A binder for this site on a Fis family transcriptional regulator from Pseudomonadota faces a mixed chemical problem. The surface is mostly helical, with leucines, isoleucine and methionine lying among acidic, basic and hydroxyl-bearing side chains. Covering the greasy groups releases water, but any polar group covered along with them needs a new partner.

The target sequence is: MQILLDVPEKYLDVMHCSKEDFQRDAKLAIAIKFFEMKRLSAGMAAALAGLDRLSFMGELSRFGVTSIDLLKDELSDDVRNA

The starting design, a 92-residue minibinder, is: SERSRIVKEFLRNFDELFADAQQLAEEAAREGSKAKIMTAAESFVRLALELAEALGIEVSVEVKVDYDPEAKEVKLHATLRLSEKAKEELAQ

Co-folded model of the target and the binder:
Amino acid sequence: MQILLDVPEKYLDVMHCSKEDFQRDAKLAIAIKFFEMKRLSAGMAAALAGLDRLSFMGELSRFGVTSIDLLKDELSDDVRNA
Amino acid sequence: SERSRIVKEFLRNFDELFADAQQLAEEAAREGSKAKIMTAAESFVRLALELAEALGIEVSVEVKVDYDPEAKEVKLHATLRLSEKAKEELAQ
């Protein structure tokens, strides 16, 4: 599925960003918000943002969103598979 | 400040992750699995360092394992050292 957003050119000027920067940032903002709302898992949100796990964790921190559940899950998996 | 909030977030998450590691180690000790105990300690250190890196916080983390296989009991002892920069940020 694709979504369309009509963004006036002047908004890009106000935001001081390229079209590509806006598209990347919009996708990231959507992914982070759905993760924060518990609508997406950390793995699904990272994939939607086009980021690996470490990069997505950094973006979560920058937006003030906790990543602790992702770390707890990995810890448990590591021990279970030991 | 934003940096102070971020360092406090790290400390809280560090404590939460450690509590999980201790619980997993206790379960492993009851099973008699030293391998799972050591994995809990090692994975905790790795994940804590990854979290610090993601938050831009310079730290060192060590964990000592005190395992009594006869009693099937274990205690993890974590040592966290913040860089001087991180300590200053925390105090803001």
């Amino acid at each position: 599925m694709q979504i369309l957003l009509d963004v006036p050119e002047k908004y890009l000027d106000v935001m001081h960003c390229s079209k590509e920067d806006f598209q990347r940032d919009a996708k990231l903002a959507i992914a982070i918000k759905f993760f924060e709302m518990k609508r997406l898992s950390a793995g699904m949100a990272a994939a939607l943002a086009g980021l690996d796990r470490l990069s997505f964790m950094g973006e979560l921190s920058r937006f003030g969103v906790t990543s602790i559940d992702l770390l707890k899950d990995e810890l448990s998996d590591d021990v279970r598979n030991a | 400040s934003e940096r102070s909030r971020i360092v406090k977030e790290f400390l809280r998450n560090f404590d939460e992750l450690f509590a999980d590691a201790q619980q997993l180690a206790e379960e492993a000790a009851r099973e008699g699995s030293k391998a799972k105990i050591m994995t809990a300690a090692e994975s905790f250190v790795r994940l804590a360092l990854e979290l610090a890196e993601a938050l831009g916080i310079e730290v060192s983390v060590e964990v000592k394992v005190d395992y009594d296989p006869e009693a099937k009991e274990v205690k993890l002892h974590a040592t966290l050292r913040l860089s001087e920069k991180a300590k200053e940020e925390l105090a803001q």

Every structure and binding outcome here comes from a prediction model, and none is measured. Each variant is compared with the baseline, the best design up to that point, and substitutions are always in the binder.

## R5→I

What happens when R5, which only grazes target S61 from the binder's first helix, becomes isoleucine? Predicted binding is about the same, so the baseline stays. I5 makes no lasting contact, and the arginine probably had little to give up.

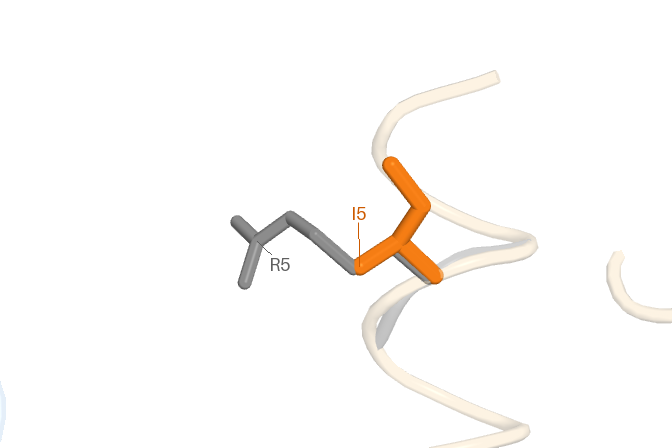
R5→I, with the old binder laid onto the new pose, the old side chain gray and the new one orange; target residues, blue in these close-ups, are too distant to appear. Each close-up shows one of several predicted models, with close polar atoms joined by dashes; the text follows the consensus of the predictions, so the two can differ.

## L17→E/E53→D

Binder L17 rests against target L71, K72 and L75, while binder E53 brushes target L54. How does the design fare with L17→E/E53→D? It is far less likely to bind, by the model, and is dropped. No reliable pose emerges. A carboxylate forced against leucines is the likelier cause, though the two substitutions are not separated.

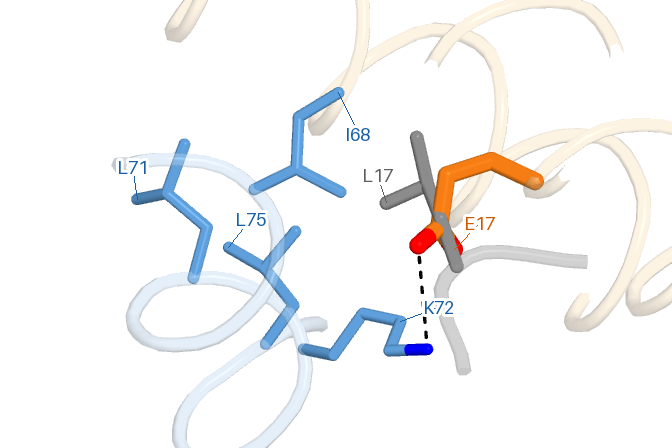
L17→E with target I68, L71, K72 and L75.

## N13→T

Binder N13 lies against target I68. Does threonine there make a difference? This variant is expected to be a stronger binder and becomes the baseline. T13 keeps the contact, and its methyl group may suit isoleucine better than an amide does. The gain comes despite the loss of a salt bridge between binder E16 and target K72.

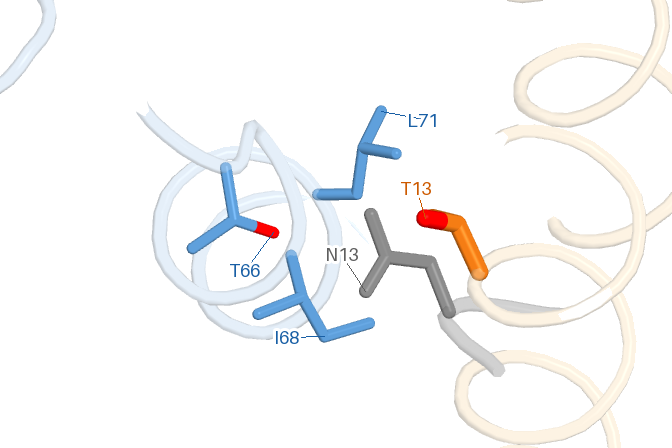
N13→T with target T66, I68 and L71.

## E50→G/A54→N

In the second helix, E50 forms a salt bridge with target R53, and A54 nestles against target L54 and M57. What follows from E50→G/A54→N? Predicted binding is weaker, and neither is kept. G50 only skims target L54, while N54 hydrogen-bonds to that leucine's backbone. Binder D20 gains a salt bridge with target K72, but packing on target I68 and L71 diminishes. The lost charge pair, the lost nonpolar contacts or glycine's poor fit in a helix could each contribute.

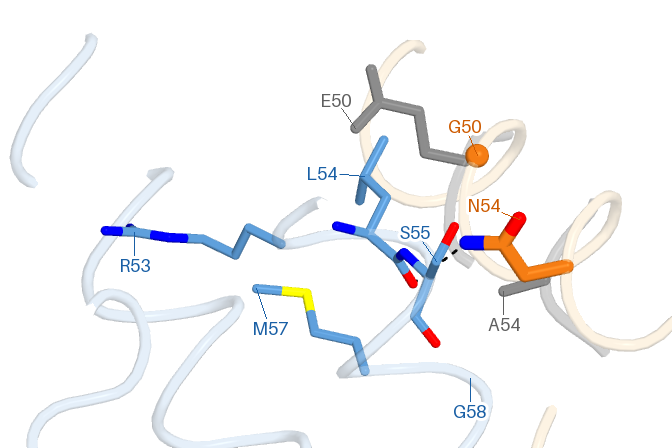
E50→G/A54→N with target R53, L54, M57 and G58.

## R46→H

Binder R46 forms salt bridges with target E74 and D78, close to the positively charged target R53. What does histidine do here? Predicted binding is essentially unchanged, and R46 stays. H46 has no steady partner, so relief from repulsion may offset the lost attraction.

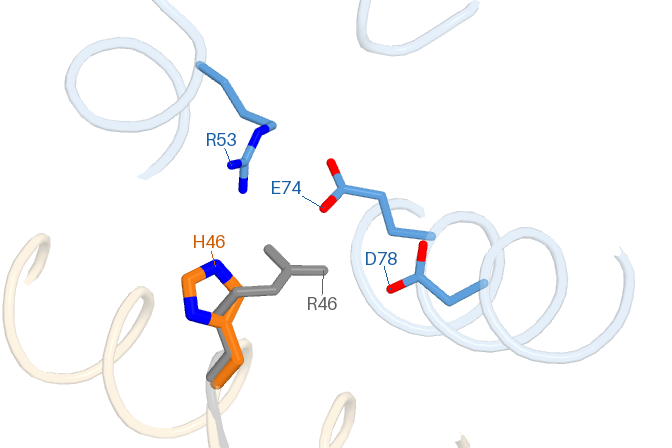
R46→H with target R53, E74 and D78.

## L24→K

Binder L24 leans on target L75 and V79. How does lysine compare? The substitution is predicted to weaken binding greatly and is discarded. The model cannot place the binder with confidence, plausibly because a charge beside these nonpolar residues is costly to strip of water.

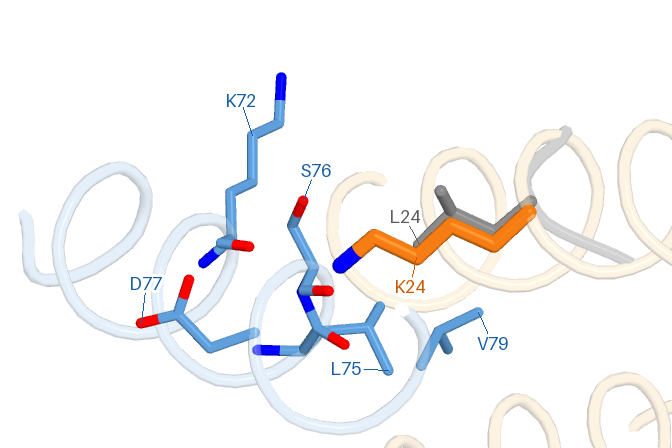
L24→K, laid onto the earlier design's pose, with target K72, L75, S76 and V79.

## L17→F/E62→K

Binder L17 contacts target L71, K72 and L75, whereas E62, on a binder strand, has no regular target contact. What comes of L17→F/E62→K? The variant is expected to be a weaker binder, so the baseline holds. F17 meets target I68, L71 and L75, and K62 stays out of the interface. Binder L47 and L51 lose target L71, and binder L24 loses target V79. The ring may be crowding its neighbors, although an indirect effect of K62 cannot be excluded.

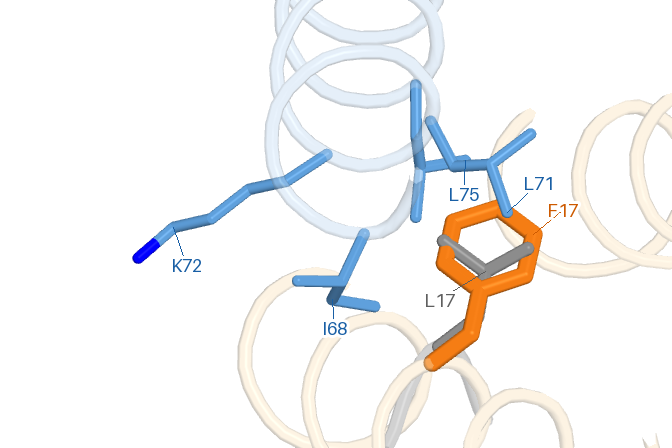
L17→F with target I68, L71, K72 and L75.

## L55→E

Binder L55 makes only glancing contact with target S61. Does glutamate change anything? Predicted binding holds level, and the substitution is not adopted. E55 hydrogen-bonds to target S61, but such a bond may merely replace one with water.

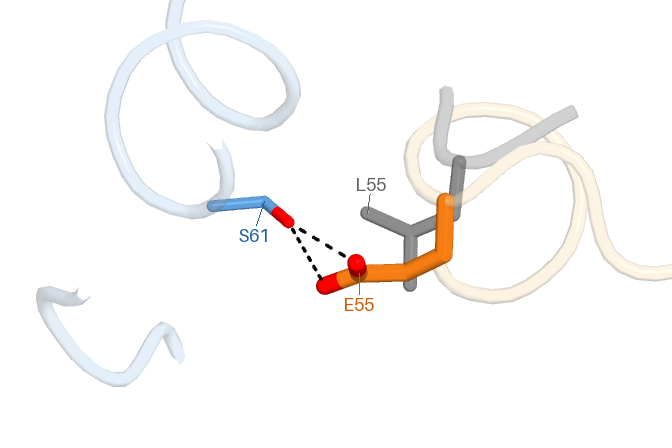
L55→E with target S61.

## S43→W

Binder S43 sits against target D78 and hydrogen-bonds to it. What if it becomes tryptophan? The design is much less likely to bind, by the model, and S43 is retained. No dependable pose is found. The indole probably needs more room than this spot offers, and the serine hydroxyl is gone too.

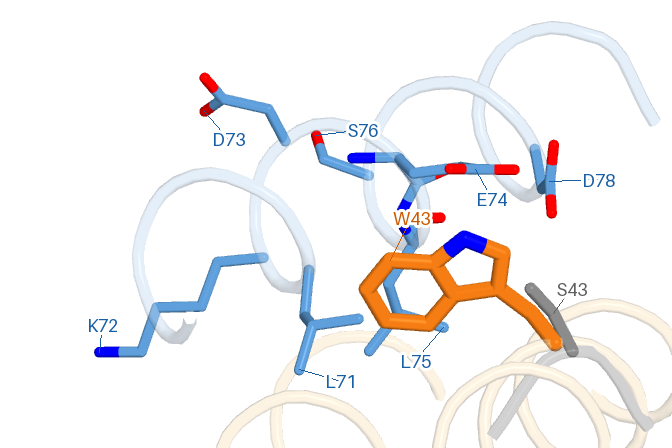
S43→W, laid onto the earlier design's pose, with target E74, L75 and D78.

## L51→W

Binder L51 touches target L71. How does tryptophan fare at this position? Predicted binding is weaker, leaving the baseline in place. W51 reaches target M57, S61 and S67 as well as L71, and binder D20 pairs with target K72. However, binder T13 leaves target I68, and binder K36 loses its hydrogen bonds to the backbone of target V79 and R80. So large a ring may shift the whole binder, trading distant contacts for local ones.

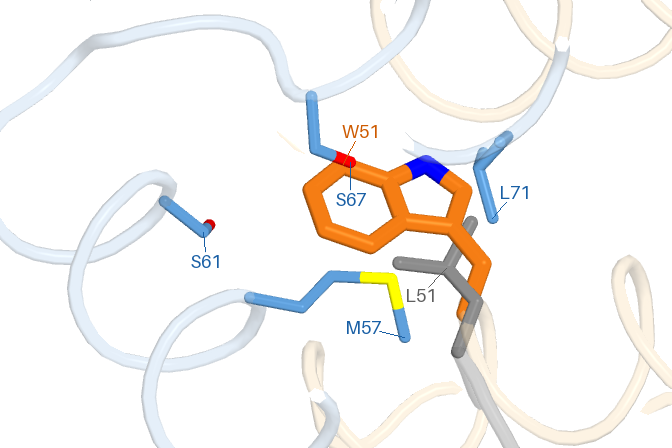
L51→W with target M57, S61, S67 and L71.

## F44→R

Binder F44 has just a marginal contact with target L75. What is the effect of arginine? The variant is expected to be a far weaker binder and is set aside. It has no trustworthy pose, and so slight a contact does not explain the drop. The phenylalanine may support the binder's own core, or the new charge may sit too near target L75.

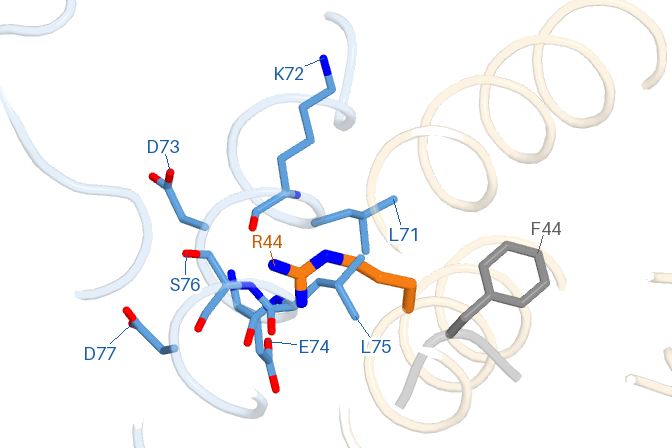
F44→R, laid onto the earlier design's pose, with target L71, E74 and L75.

## K36→Y

Binder K36 lies along target V79 and hydrogen-bonds to the backbone of V79 and R80. What happens with tyrosine? Predicted binding is much the same, and lysine stays. Y36 packs against target V79 and A82, perhaps making up for the missing hydrogen bonds. Smaller exchanges occur elsewhere, with binder E50 gaining target L54 and binder L24 losing target V79.

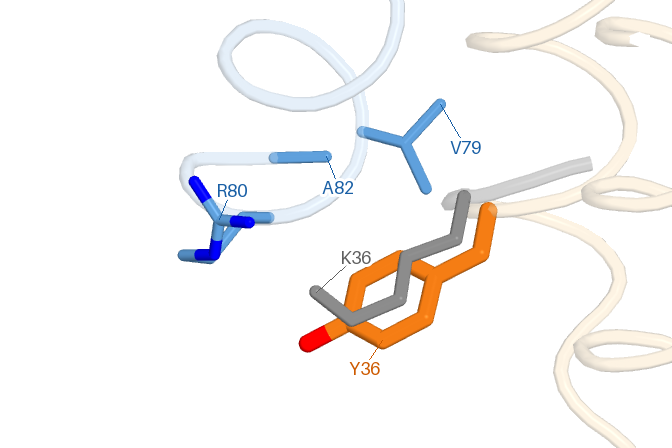
K36→Y with target V79, R80 and A82.

## D20→F

Binder D20 rests against target K72. What does replacing the acid with phenylalanine do? It is predicted to strengthen binding, and F20 joins the baseline. The ring contacts target K72, L75 and S76, although binder R46 loses its salt bridge with target E74. Lysine has a long hydrocarbon stem, and covering it together with the nearby leucine is probably worth more than offering an opposite charge.

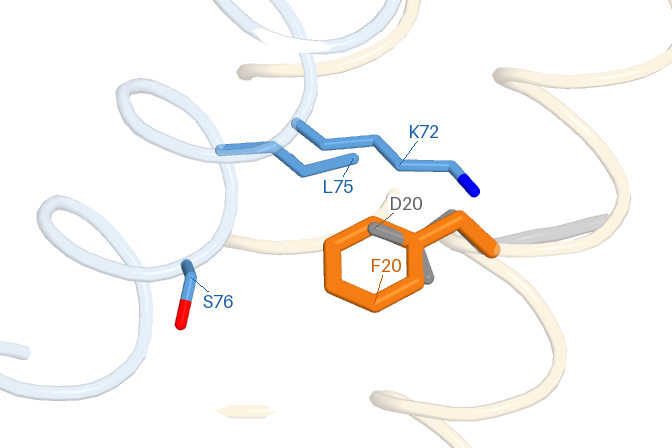
D20→F with target K72, L75 and S76.

## E9→N

Binder E9 hydrogen-bonds to target S61. How does asparagine perform in its place? The variant is less likely to bind, by the model, so E9 remains. N9 holds no steady contact, probably because it is too short to reach the serine.

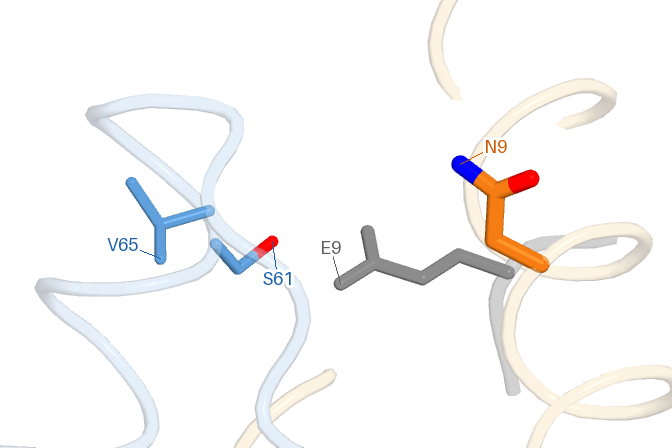
E9→N with target S61 and V65.

## R5→Y/E53→D

Binder R5 grazes target S61, and binder E53 now packs against target L54. Where does R5→Y/E53→D lead? Predicted binding is weaker, and the pair is dropped. Y5 lies against target M57 and S61 and hydrogen-bonds to the serine, while D53 loses touch with the target. Binder R46 regains target E74, but binder E50 parts from target R53 and binder L51 from target L71. These losses may outweigh the gains, though neither substitution can be blamed alone.

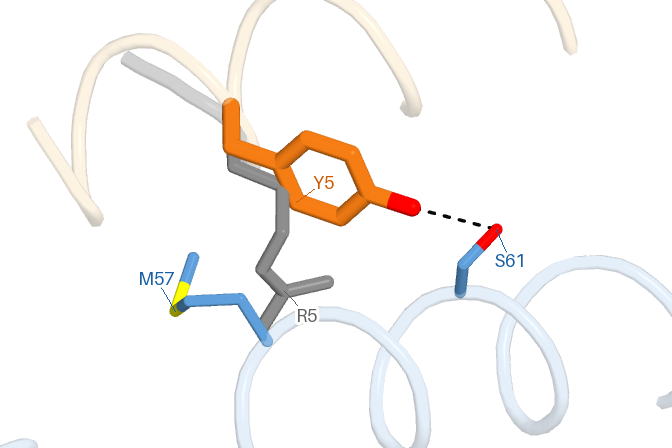
R5→Y, with the old binder laid onto the new pose, beside target M57 and S61.

## A21→G

Binder A21 is only just within reach of target L75. Does removing its methyl group matter? The design is about as likely to bind, by the model, and alanine is kept. G21 is equally marginal, suggesting that the position adds little to the interface.

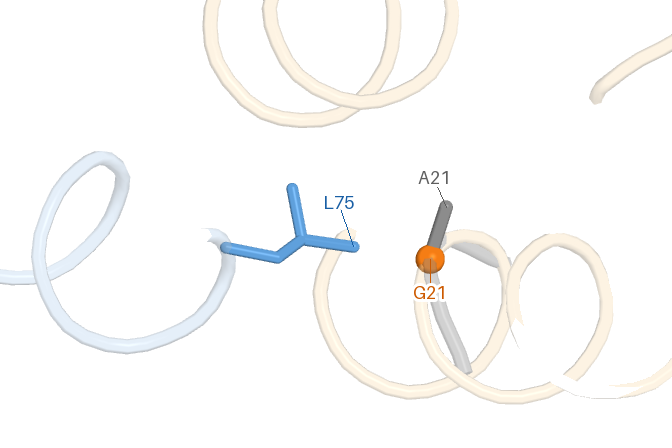
A21→G with target L75.

## L24→A/L51→F

In earlier poses and this one, binder L24 contacts target L75, here along with V79, and binder L51 contacts target L71. What does L24→A/L51→F bring? The variant is expected to be a stronger binder, and both substitutions enter the baseline. A24 hardly reaches target L75, while F51 packs against target S67 and L71. Binder E9 settles against target S61, although binder T13 loses target I68 and binder L17 loses target K72 and L75.

Phenylalanine may fill space at position 51 without the disruption seen with tryptophan, but the credit cannot be divided. The tolerance of A24 also suggests that lysine's earlier problem was its charge or length, more than the missing leucine.

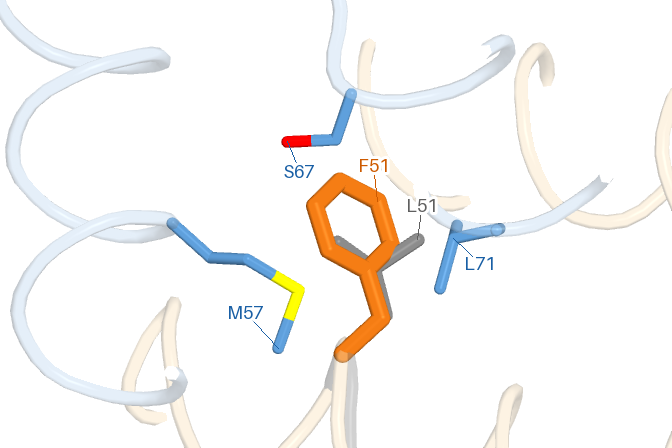
L51→F with target M57, S67 and L71.

## A35→Y/S43→F

Binder A35 skims target A82, and binder S43 hydrogen-bonds to target D78. How does A35→Y/S43→F turn out? The pair is predicted to weaken binding and is not kept. Y35 packs on target A82, and F43 touches target D78 without a hydrogen bond. Binder T13 recovers target I68, but binder K36 loses its backbone bonds and binder T39 leaves target D78. As with tryptophan, bulk at position 43 is a reasonable suspect, though Y35 may contribute.

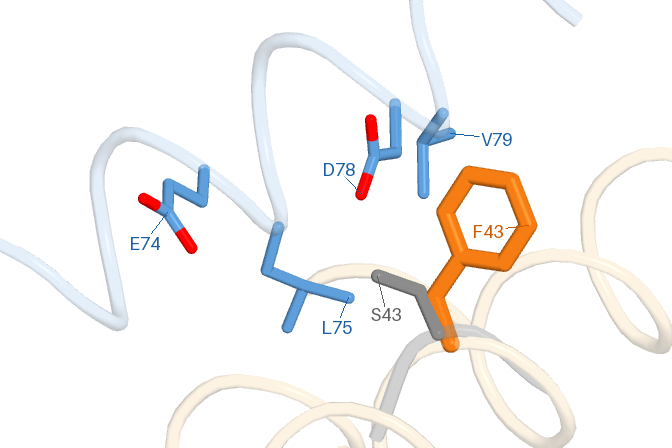
S43→F with target E74, L75, D78 and V79.

## E9→Y

Binder E9 both packs against and hydrogen-bonds to target S61. What does tyrosine do there? Predicted binding is far weaker, and E9 is retained. Y9 bonds to the backbone of target S67 instead, and binder K36 loses its bonds to target V79 and R80. Both replacements at position 9 give up the serine, suggesting that this contact matters, and the ring may also displace the binder.

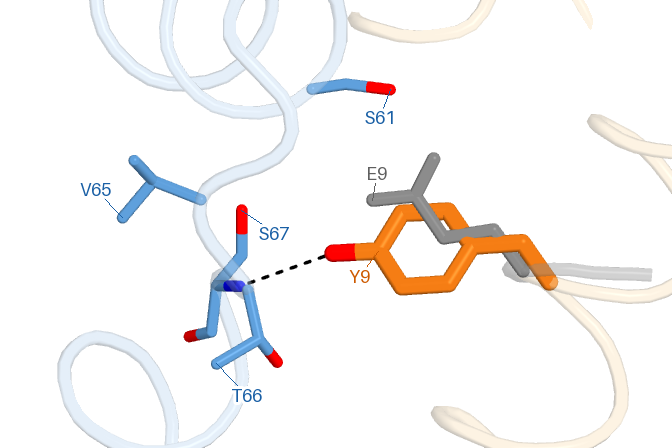
E9→Y with target S61, V65, T66 and S67.

## The resulting design

The best design overall carries N13→T/D20→F/L24→A/L51→F. It is expected to be a much stronger binder than the starting design, and its interface is modelled with confidence.

Its sequence is: SERSRIVKEFLRTFDELFAFAQQAAEEAAREGSKAKIMTAAESFVRLALEFAEALGIEVSVEVKVDYDPEAKEVKLHATLRLSEKAKEELAQ

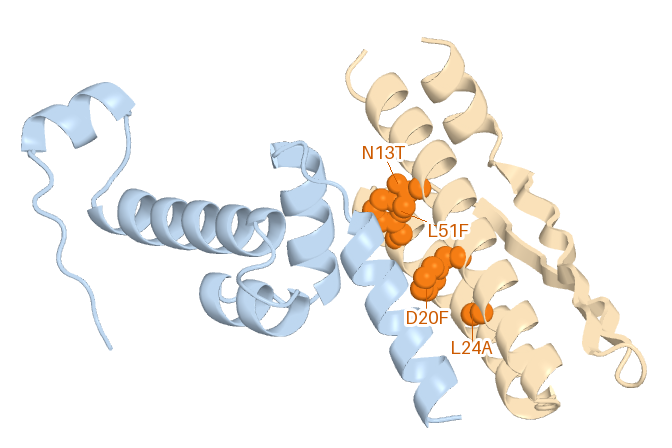
The whole final complex, with the target pale blue, the binder pale orange and the side chains that differ from the start as orange spheres.

## What this target wants

The predictions favor a nonpolar center, with binder L17, L47 and F51 around target L71, and binder F20 and L47 covering target L75. Size matters here: phenylalanine suits position 20 and, alongside A24, position 51, whereas variants with W51 or F17 have weaker predicted binding. Threonine is preferred to asparagine at position 13, although its contact with target I68 does not persist.

Around that center, the model favors glutamate at position 9, reaching target S61, and a small serine at position 43, bonding to target D78. Binder T39 and K36 hold the target's C-terminal end, where Y36 does about as well. Binder E50 pairs with target R53 and binder A54 fits against target L54 and M57, though these two are changed only together. The salt bridges of binder R46 appear dispensable.

The designs with the poorest predicted binding put a charge at position 17, 24 or 44, or a large ring at position 9 or 43, so these are the choices to avoid. Extra contacts are no guarantee of predicted gain, especially when they come at the expense of contacts elsewhere.